# Side chains at the interface of a minibinder and Imm1

The starting design was a 91-residue helical minibinder, modelled against strands and loops of the Streptomyces immunity protein Imm1.

Target sequence: MTNRMEPTEGDLLLAELAALGRHAFPGEEGGMTFLIMAADPGAPDDEDAAYGVLHVLMHAGERADRPAADHREPWSAYLHAADGTYLTTLVNGSPTPLDAVADAARCAREVTERLSRRRRGNFPPVARRFCTF

Starting design: MEREEKLKLLDSALYRVVQRSIKEIARGKGEPSFSERHYFENPEEFYEAALEVAKDYPELSELLEAMSYEELLEYLEELKKEFEEKVARRQ

Computed backbone of the complex, before any changes:
Amino acid sequence: MTNRMEPTEGDLLLAELAALGRHAFPGEEGGMTFLIMAADPGAPDDEDAAYGVLHVLMHAGERADRPAADHREPWSAYLHAADGTYLTTLVNGSPTPLDAVADAARCAREVTERLSRRRRGNFPPVARRFCTF
Amino acid sequence: MEREEKLKLLDSALYRVVQRSIKEIARGKGEPSFSERHYFENPEEFYEAALEVAKDYPELSELLEAMSYEELLEYLEELKKEFEEKVARRQ
């Protein structure tokens, strides 16, 4: 039997983001797993390109690859500058009850909404990226 | 353990420490910028945070317990160099 055929928590979030017109990529670093996507929906549709621009990292605790049935940490999403610097939190919270489908939908909606507002609002994560002092 | 294996283990630890620090920053008020650079500048903070990560990773725990302060500084300088090279490649 191959457990790799079951949807992961990350697969659910990938699908929810896709339904909202966003394409994220699975990633792994430091033994952690996560999803990464460029903050700009117009950026090249490529994982390596996402790291080189303002981007979002999403993980449920320290992983994004548990089976969906084993989703036991809420999704969080963090905005990072192109050099990897954390700028701000886009999604934080502990939904109760913790349901894998609902939590993925929550994270996708909140990330997409927050990114849309920041583009329209033209506010501070860009300012922090330039580290003037 | 060979030097290259130690570097990989410490690199993984650094990444985890940074992500855990971001999570703690996110729980608090104020969201200062944060990255691996914080730990390159604050080796003792890295060491203490890495010990917390090491509770789940026996190889890391063994490495940290055997490590001198001078070794810590040498490894962090090499990780900093690799980090800056990685950032440059991604841009």
């Amino acid at each position: 039997m191959t457990n790799r055929m079951e949807p992961t928590e990350g697969d659910l979030l990938l699908a929810e983001l896709a339904a909202l017109g966003r394409h994220a990529f699975p990633g792994e670093e430091g033994g952690m797993t996560f999803l990464i996507m460029a903050a700009d929906p117009g950026a090249p549709d490529d994982e390596d390109a996402a790291y080189g621009v303002l981007h979002v990292l999403m993980h449920a605790g320290e992983r994004a690859d548990r089976p969906a049935a084993d989703h036991r940490e809420p999704w969080s999403a963090y905005l990072h500058a192109a050099d990897g610097t954390y700028l701000t939190t886009l999604v934080n919270g502990s939904p109760t009850p913790l349901d894998a489908v609902a939590d993925a939908a929550r994270c996708a909606r909140e990330v997409t909404e927050r990114l849309s507002r920041r583009r329209r609002g033209n506010f501070p994560p860009v300012a922090r990226r330039f580290c003037t002092f | 353990m060979e030097r290259e294996e130690k570097l990989k283990l410490l690199d993984s630890a650094l990444y985890r420490v940074v992500q855990r620090s971001i999570k703690e920053i996110a729980r608090g008020k104020g969201e200062p910028s944060f990255s691996e650079r914080h730990y390159f500048e604050n080796p003792e903070e890295f060491y203490e945070a890495a010990l917390e990560v090491a509770k789940d990773y026996p190889e890391l725990s063994e490495l940290l317990e055997a490590m001198s302060y001078e070794e810590l500084l040498e490894y962090l300088e090499e990780l900093k160099k690799e980090f800056e090279e990685k950032v440059a490649r991604r841009q």

Binder helix 1 ran from target E29, G30 and M32 to target Y78, Y86 and T89. The following loop paired its backbone with target Y86, helix 2 reached target D83, and helix 5 met target E29, Y51 and D83. All structures and outcomes came from calculation, with none measured by experiment. Each trial was built on and compared with the best design so far, called the reference.

## Helix 5, the loop and helix 1

Trial 1, V87E in helix 5, sharply decreased predicted affinity. Valine had packed against target D83, and the variant could not be placed reliably. A carboxylate beside that aspartate was probably repelled.

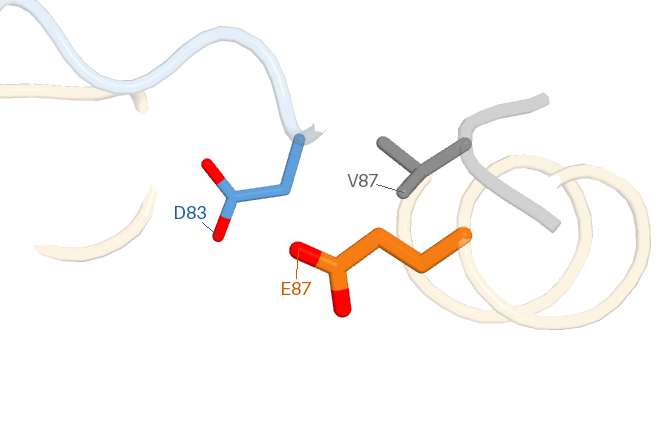
V87E laid onto the reference pose, with the old side chain gray, the new one orange and target D83 blue. Throughout, dashed lines are the polar contacts of just the one model drawn; the discussion ignores those that don't recur across predictions.

Trial 2, E31M+F34Y in the loop, was strongly disfavored by the calculation. Binder E31 had hydrogen-bonded to target T88 and the T89 backbone, while binder F34 had packed on target Y86 and paired with its backbone. No dependable pose emerged, and neither substitution could be blamed alone.

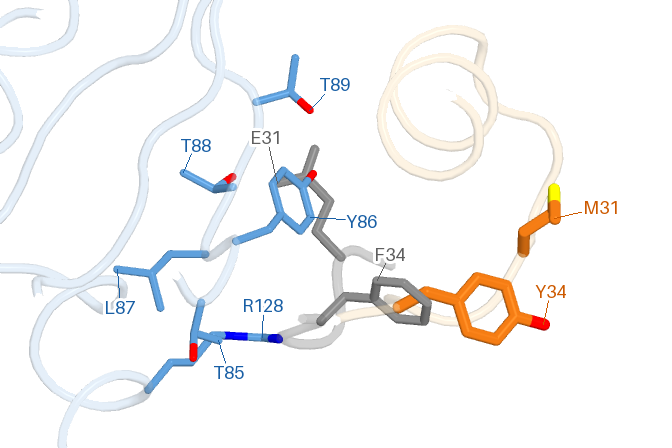
E31M+F34Y laid onto the reference pose, near target Y86, T88 and T89.

In trial 3, R20V+V87I, predicted binding was weaker. Valine in helix 1 gave up the arginine's salt bridge to target E62, whereas isoleucine still lay against target D83. The lost charge pair was a plausible cause, though it was not tested separately.

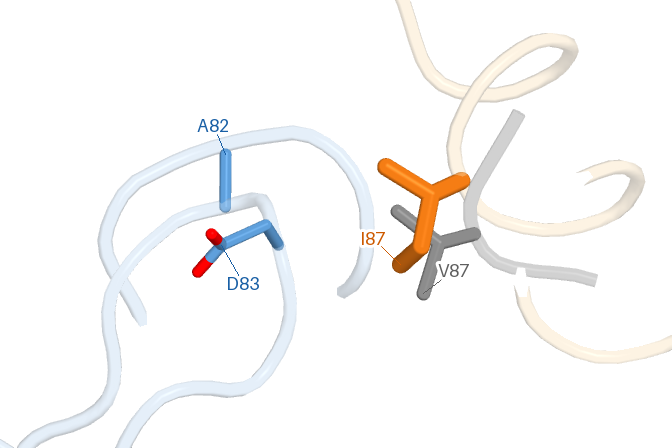
V87I beside target A82 and D83.

Trial 4, Q19L in helix 1, greatly increased predicted affinity. Glutamine had packed on target M32; leucine kept that contact and added target H59 and E62. Nearby, binder S12 gained a hydrogen bond to the target G30 backbone, and binder Y15 traded some packing for a hydrogen bond to target E29. Leucine probably covered this patch without the cost of burying a polar amide. This variant became the reference.

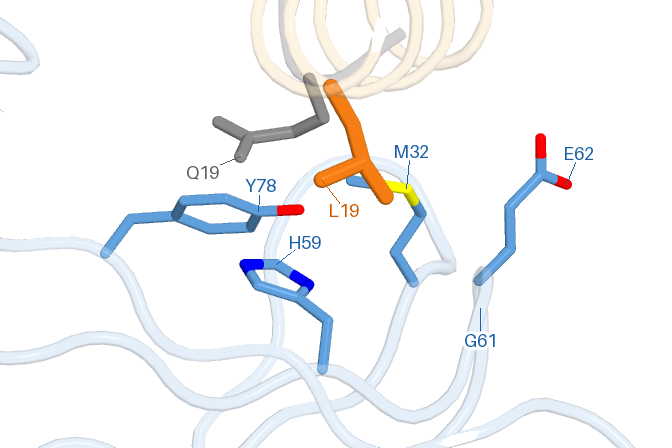
Q19L among target M32, H59, E62 and Y78.

## The loop and the surface around target E29

Trial 5, P32E, came out far behind in the prediction. Both loop residues only grazed the target, but binder R16 and Y57 lost contacts with target E62, and binder R37 lost a hydrogen bond to the target D83 backbone. Proline's rigidity may have held the loop in a shape that supported them.

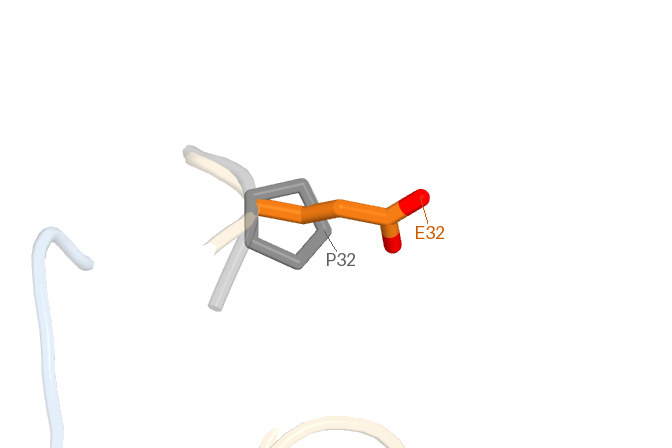
P32E, with no target residue close enough to draw.

With E31D in trial 6, predicted binding was stronger. The loop glutamate had hydrogen-bonded to target T88, while the shorter aspartate made no lasting contact, so the contacts did not explain the gain. E31D joined Q19L in the reference.

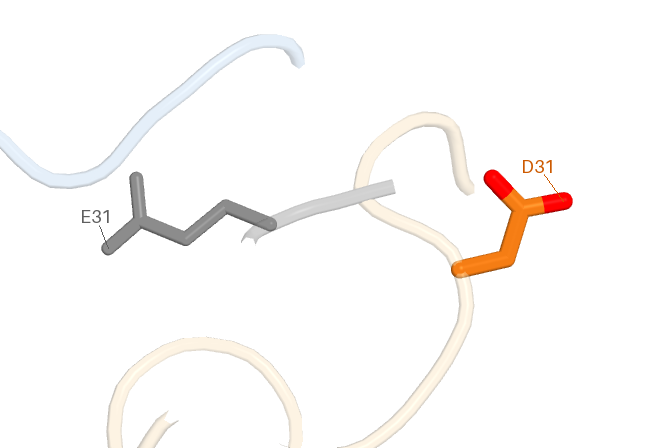
E31D with the old binder laid onto the new pose and no target residue in drawing range.

Trial 7, R90K in helix 5, left the design much less likely to bind, by the model. In the reference, arginine formed a salt bridge with target E29 and rested on target Y51; with lysine, the binder's placement became uncertain. Because the charge was kept, arginine's reach or flat guanidinium group seemed to matter.

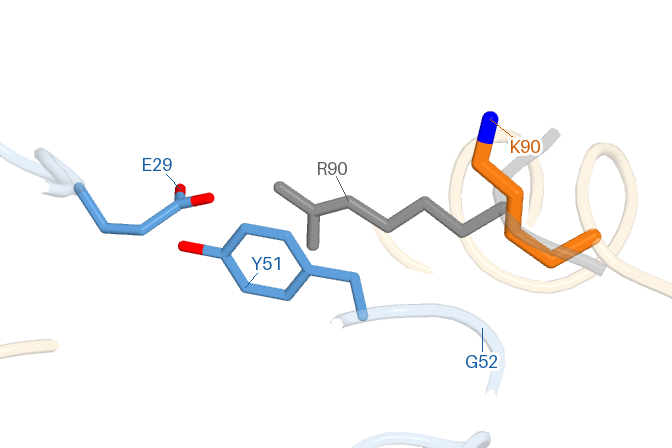
R90K laid onto the reference pose, near target E29, Y51 and G52.

Trial 8, Y15M+S33P, was favored by the calculation. Methionine in helix 1 kept the tyrosine's packing on target E29 without its hydrogen bond. Proline, like serine, only brushed target T85 and Y86, but binder P32 took over packing on Y86 from binder F34, and binder S35 settled against T85. A stiffer loop may have helped, though the credit could not be divided. Both substitutions were carried forward.

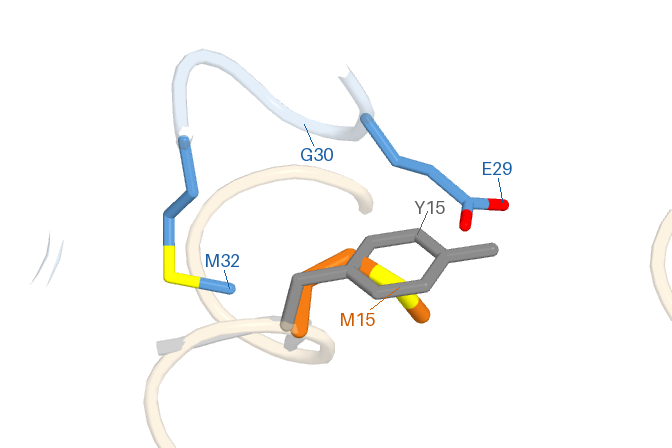
Y15M beside target E29, G30 and M32.

## The binding face of helix 1

Predicted affinity decreased in trial 9, L19M. Methionine touched target M32 and H59 as leucine had. Binder R20 gained a salt bridge to target E62, but binder R16 and Y57 lost their respective hydrogen bonds to target G30 and E62. Branched, less flexible leucine perhaps seated the helix better.

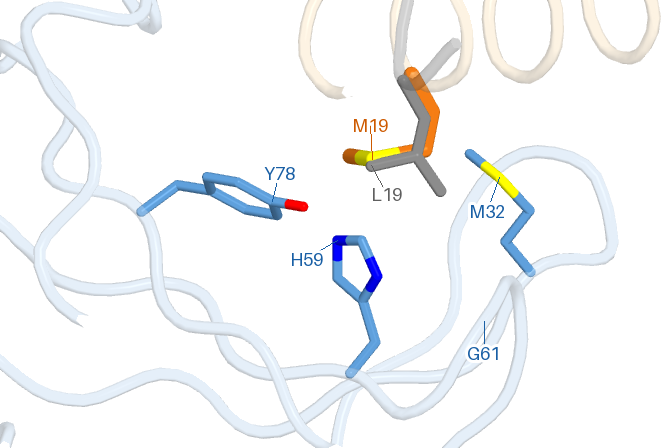
L19M among target M32, H59, G61 and Y78.

Trial 10, L19Q+I25V, gave much weaker predicted binding. Glutamine still met target M32 and H59, and the smaller valine still met target Y86, yet the same hydrogen bonds vanished as in trial 9. Trial 4 pointed to the return of glutamine as a likely cause, while the share of I25V stayed unknown.

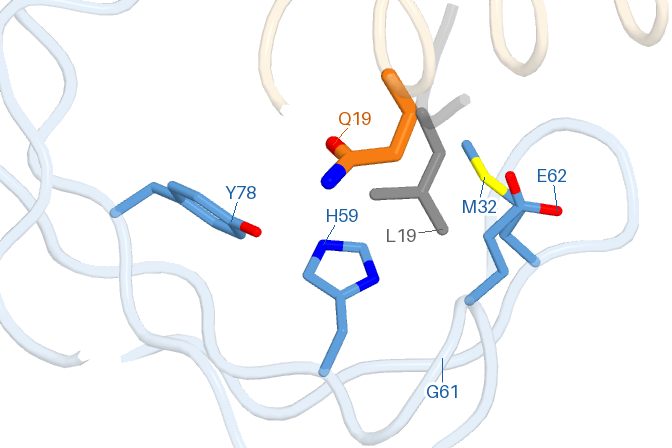
L19Q among target M32, H59, E62 and Y78.

The calculation heavily disfavored A26L in trial 11. Alanine had sat against target T89, and leucine yielded no trustworthy pose. There was probably too little room for a larger side chain.

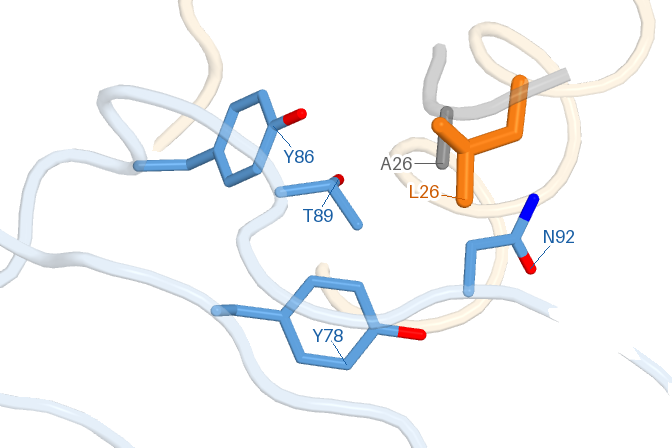
A26L near target Y78, Y86, T89 and N92.

Trial 12, R16E, brought a large decrease in predicted affinity. Arginine had hydrogen-bonded to the target G30 backbone, packed on target M32 and formed a salt bridge with target E62. The variant found no convincing placement, consistent with losing those interactions and setting an acid against E62.

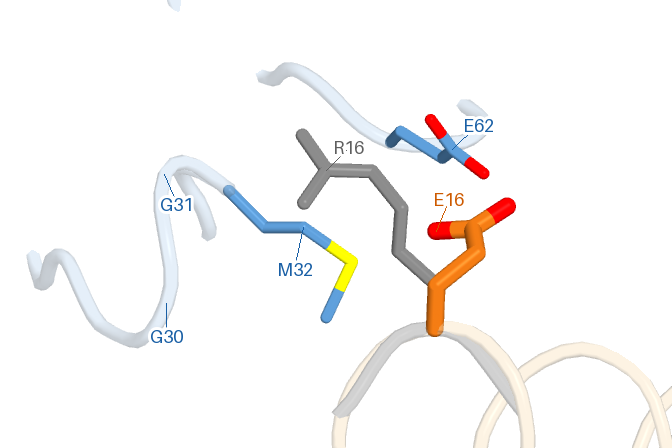
R16E laid onto the reference pose, near target G30, M32 and E62.

In trial 13, R16Y fell far behind in the prediction. Again the complex was poorly defined. Tyrosine is neutral, so repulsion could not explain both results; more likely, the site depended on arginine's positive charge and its reach to the target backbone.

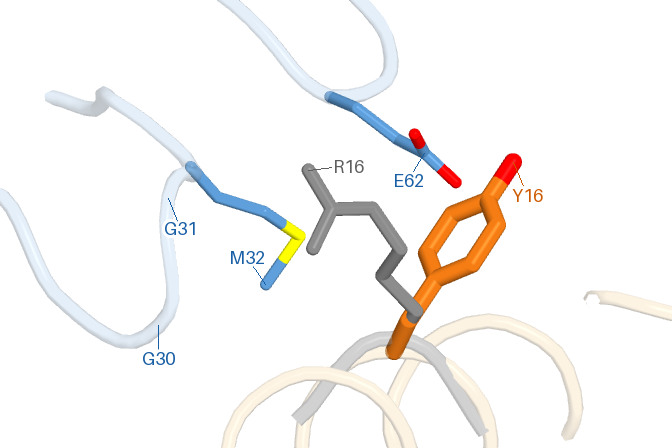
R16Y laid onto the reference pose, near target G30, M32 and E62.

## Around target Y86 and D83, and the supporting fold

Trial 14, F34D in the binder loop, made predicted binding much weaker. Aspartate packed on target Y86 and gained a salt bridge to target R129, but the backbone pairing with Y86 disappeared, as did packing by binder P32 and S35. The new charge pair apparently could not make up for the disturbed loop.

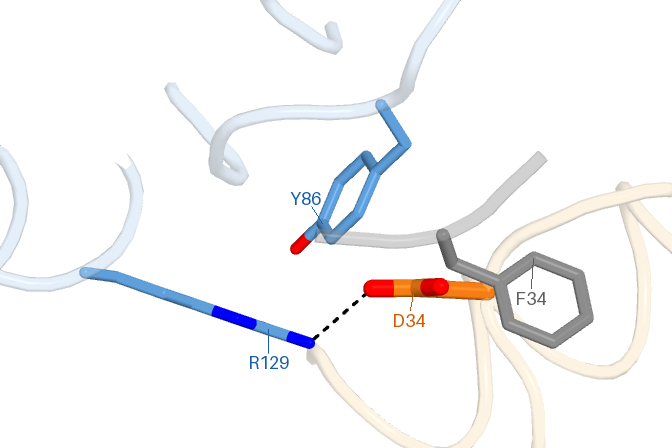
F34D beside target Y86 and R129.

Trial 15, F83L in helix 5, left predicted affinity essentially unchanged. Phenylalanine had only skimmed target D83 and leucine made no stable contact, so little seemed to be at stake. The reference kept F83.

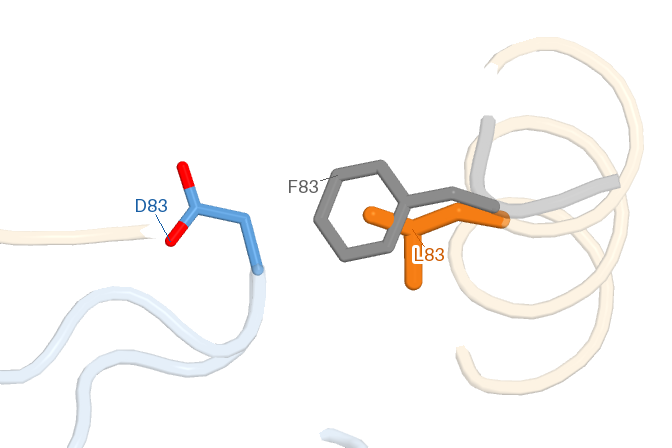
F83L near target D83.

With G28E+L51K in trial 16, the design was far less likely to bind, by the model. Neither the loop position 28 nor position 51 in helix 3 held a target contact before or after. Binder D31 gained hydrogen bonds to target Y86 and T88, but binder M15, I25 and A26 lost their packing on the target. Removing a flexible glycine or replacing a hydrophobic leucine with a charge may have altered the fold.

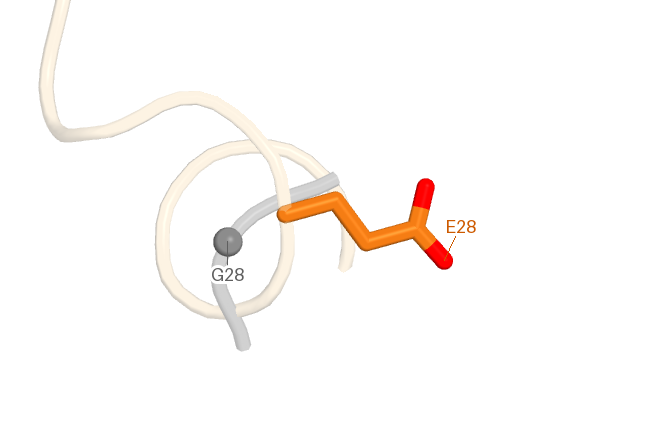
G28E, with no target residue near enough to show.

Trial 17, R37P in helix 2, was strongly disfavored by the calculation. The salt bridge to target D83 was lost, the pose shifted, and binder R16 and Y57 lost contacts with target E62. Besides removing the charge, proline may have distorted the helix.

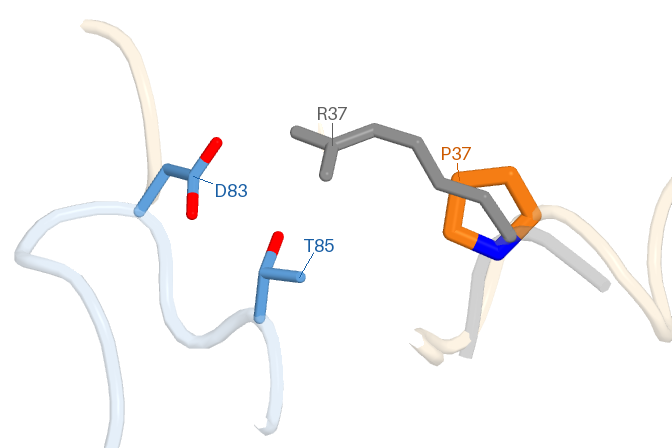
R37P near target D83 and T85.

## The whole interface

The best design came from trial 8 and carried Y15M+Q19L+E31D+S33P. Its predicted binding was far stronger than the starting design's, and its interface was modelled with confidence.

Final design: MEREEKLKLLDSALMRVVLRSIKEIARGKGDPPFSERHYFENPEEFYEAALEVAKDYPELSELLEAMSYEELLEYLEELKKEFEEKVARRQ

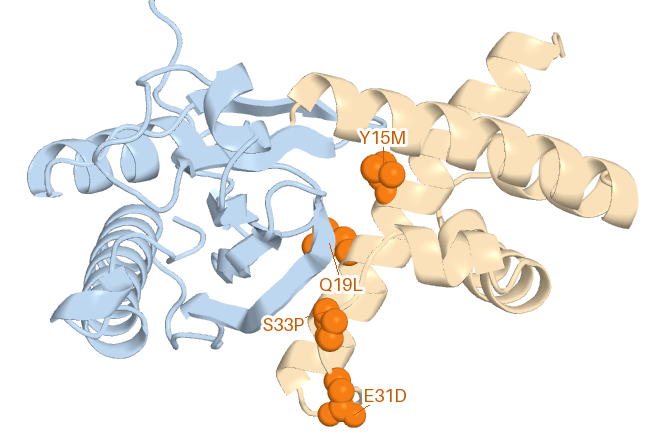
The final complex, with the target pale blue, the binder pale orange and the side chains that differ from the start as orange spheres.

The predictions favored a binder whose helix 1 offered arginine at 16 to target G30, M32 and E62, leucine at 19 to target M32 and H59, and a small alanine at 26 to target T89. Binder I22 and I25 covered target Y86, although neither was tested alone. In the loop, they favored aspartate at 31, proline at 32 and phenylalanine at 34 with its backbone paired to target Y86. Binder M15 and P33 were supported only as a pair.

At the target's other acidic sites, the predictions favored keeping binder R37 and nonpolar V87 beside target D83, and binder R90 near target E29 and Y51. They disfavored acids at binder positions 16, 32, 34 and 87, tyrosine at 16, glutamine or methionine at 19, added bulk at 26, proline at 37 and even the conservative lysine at 90.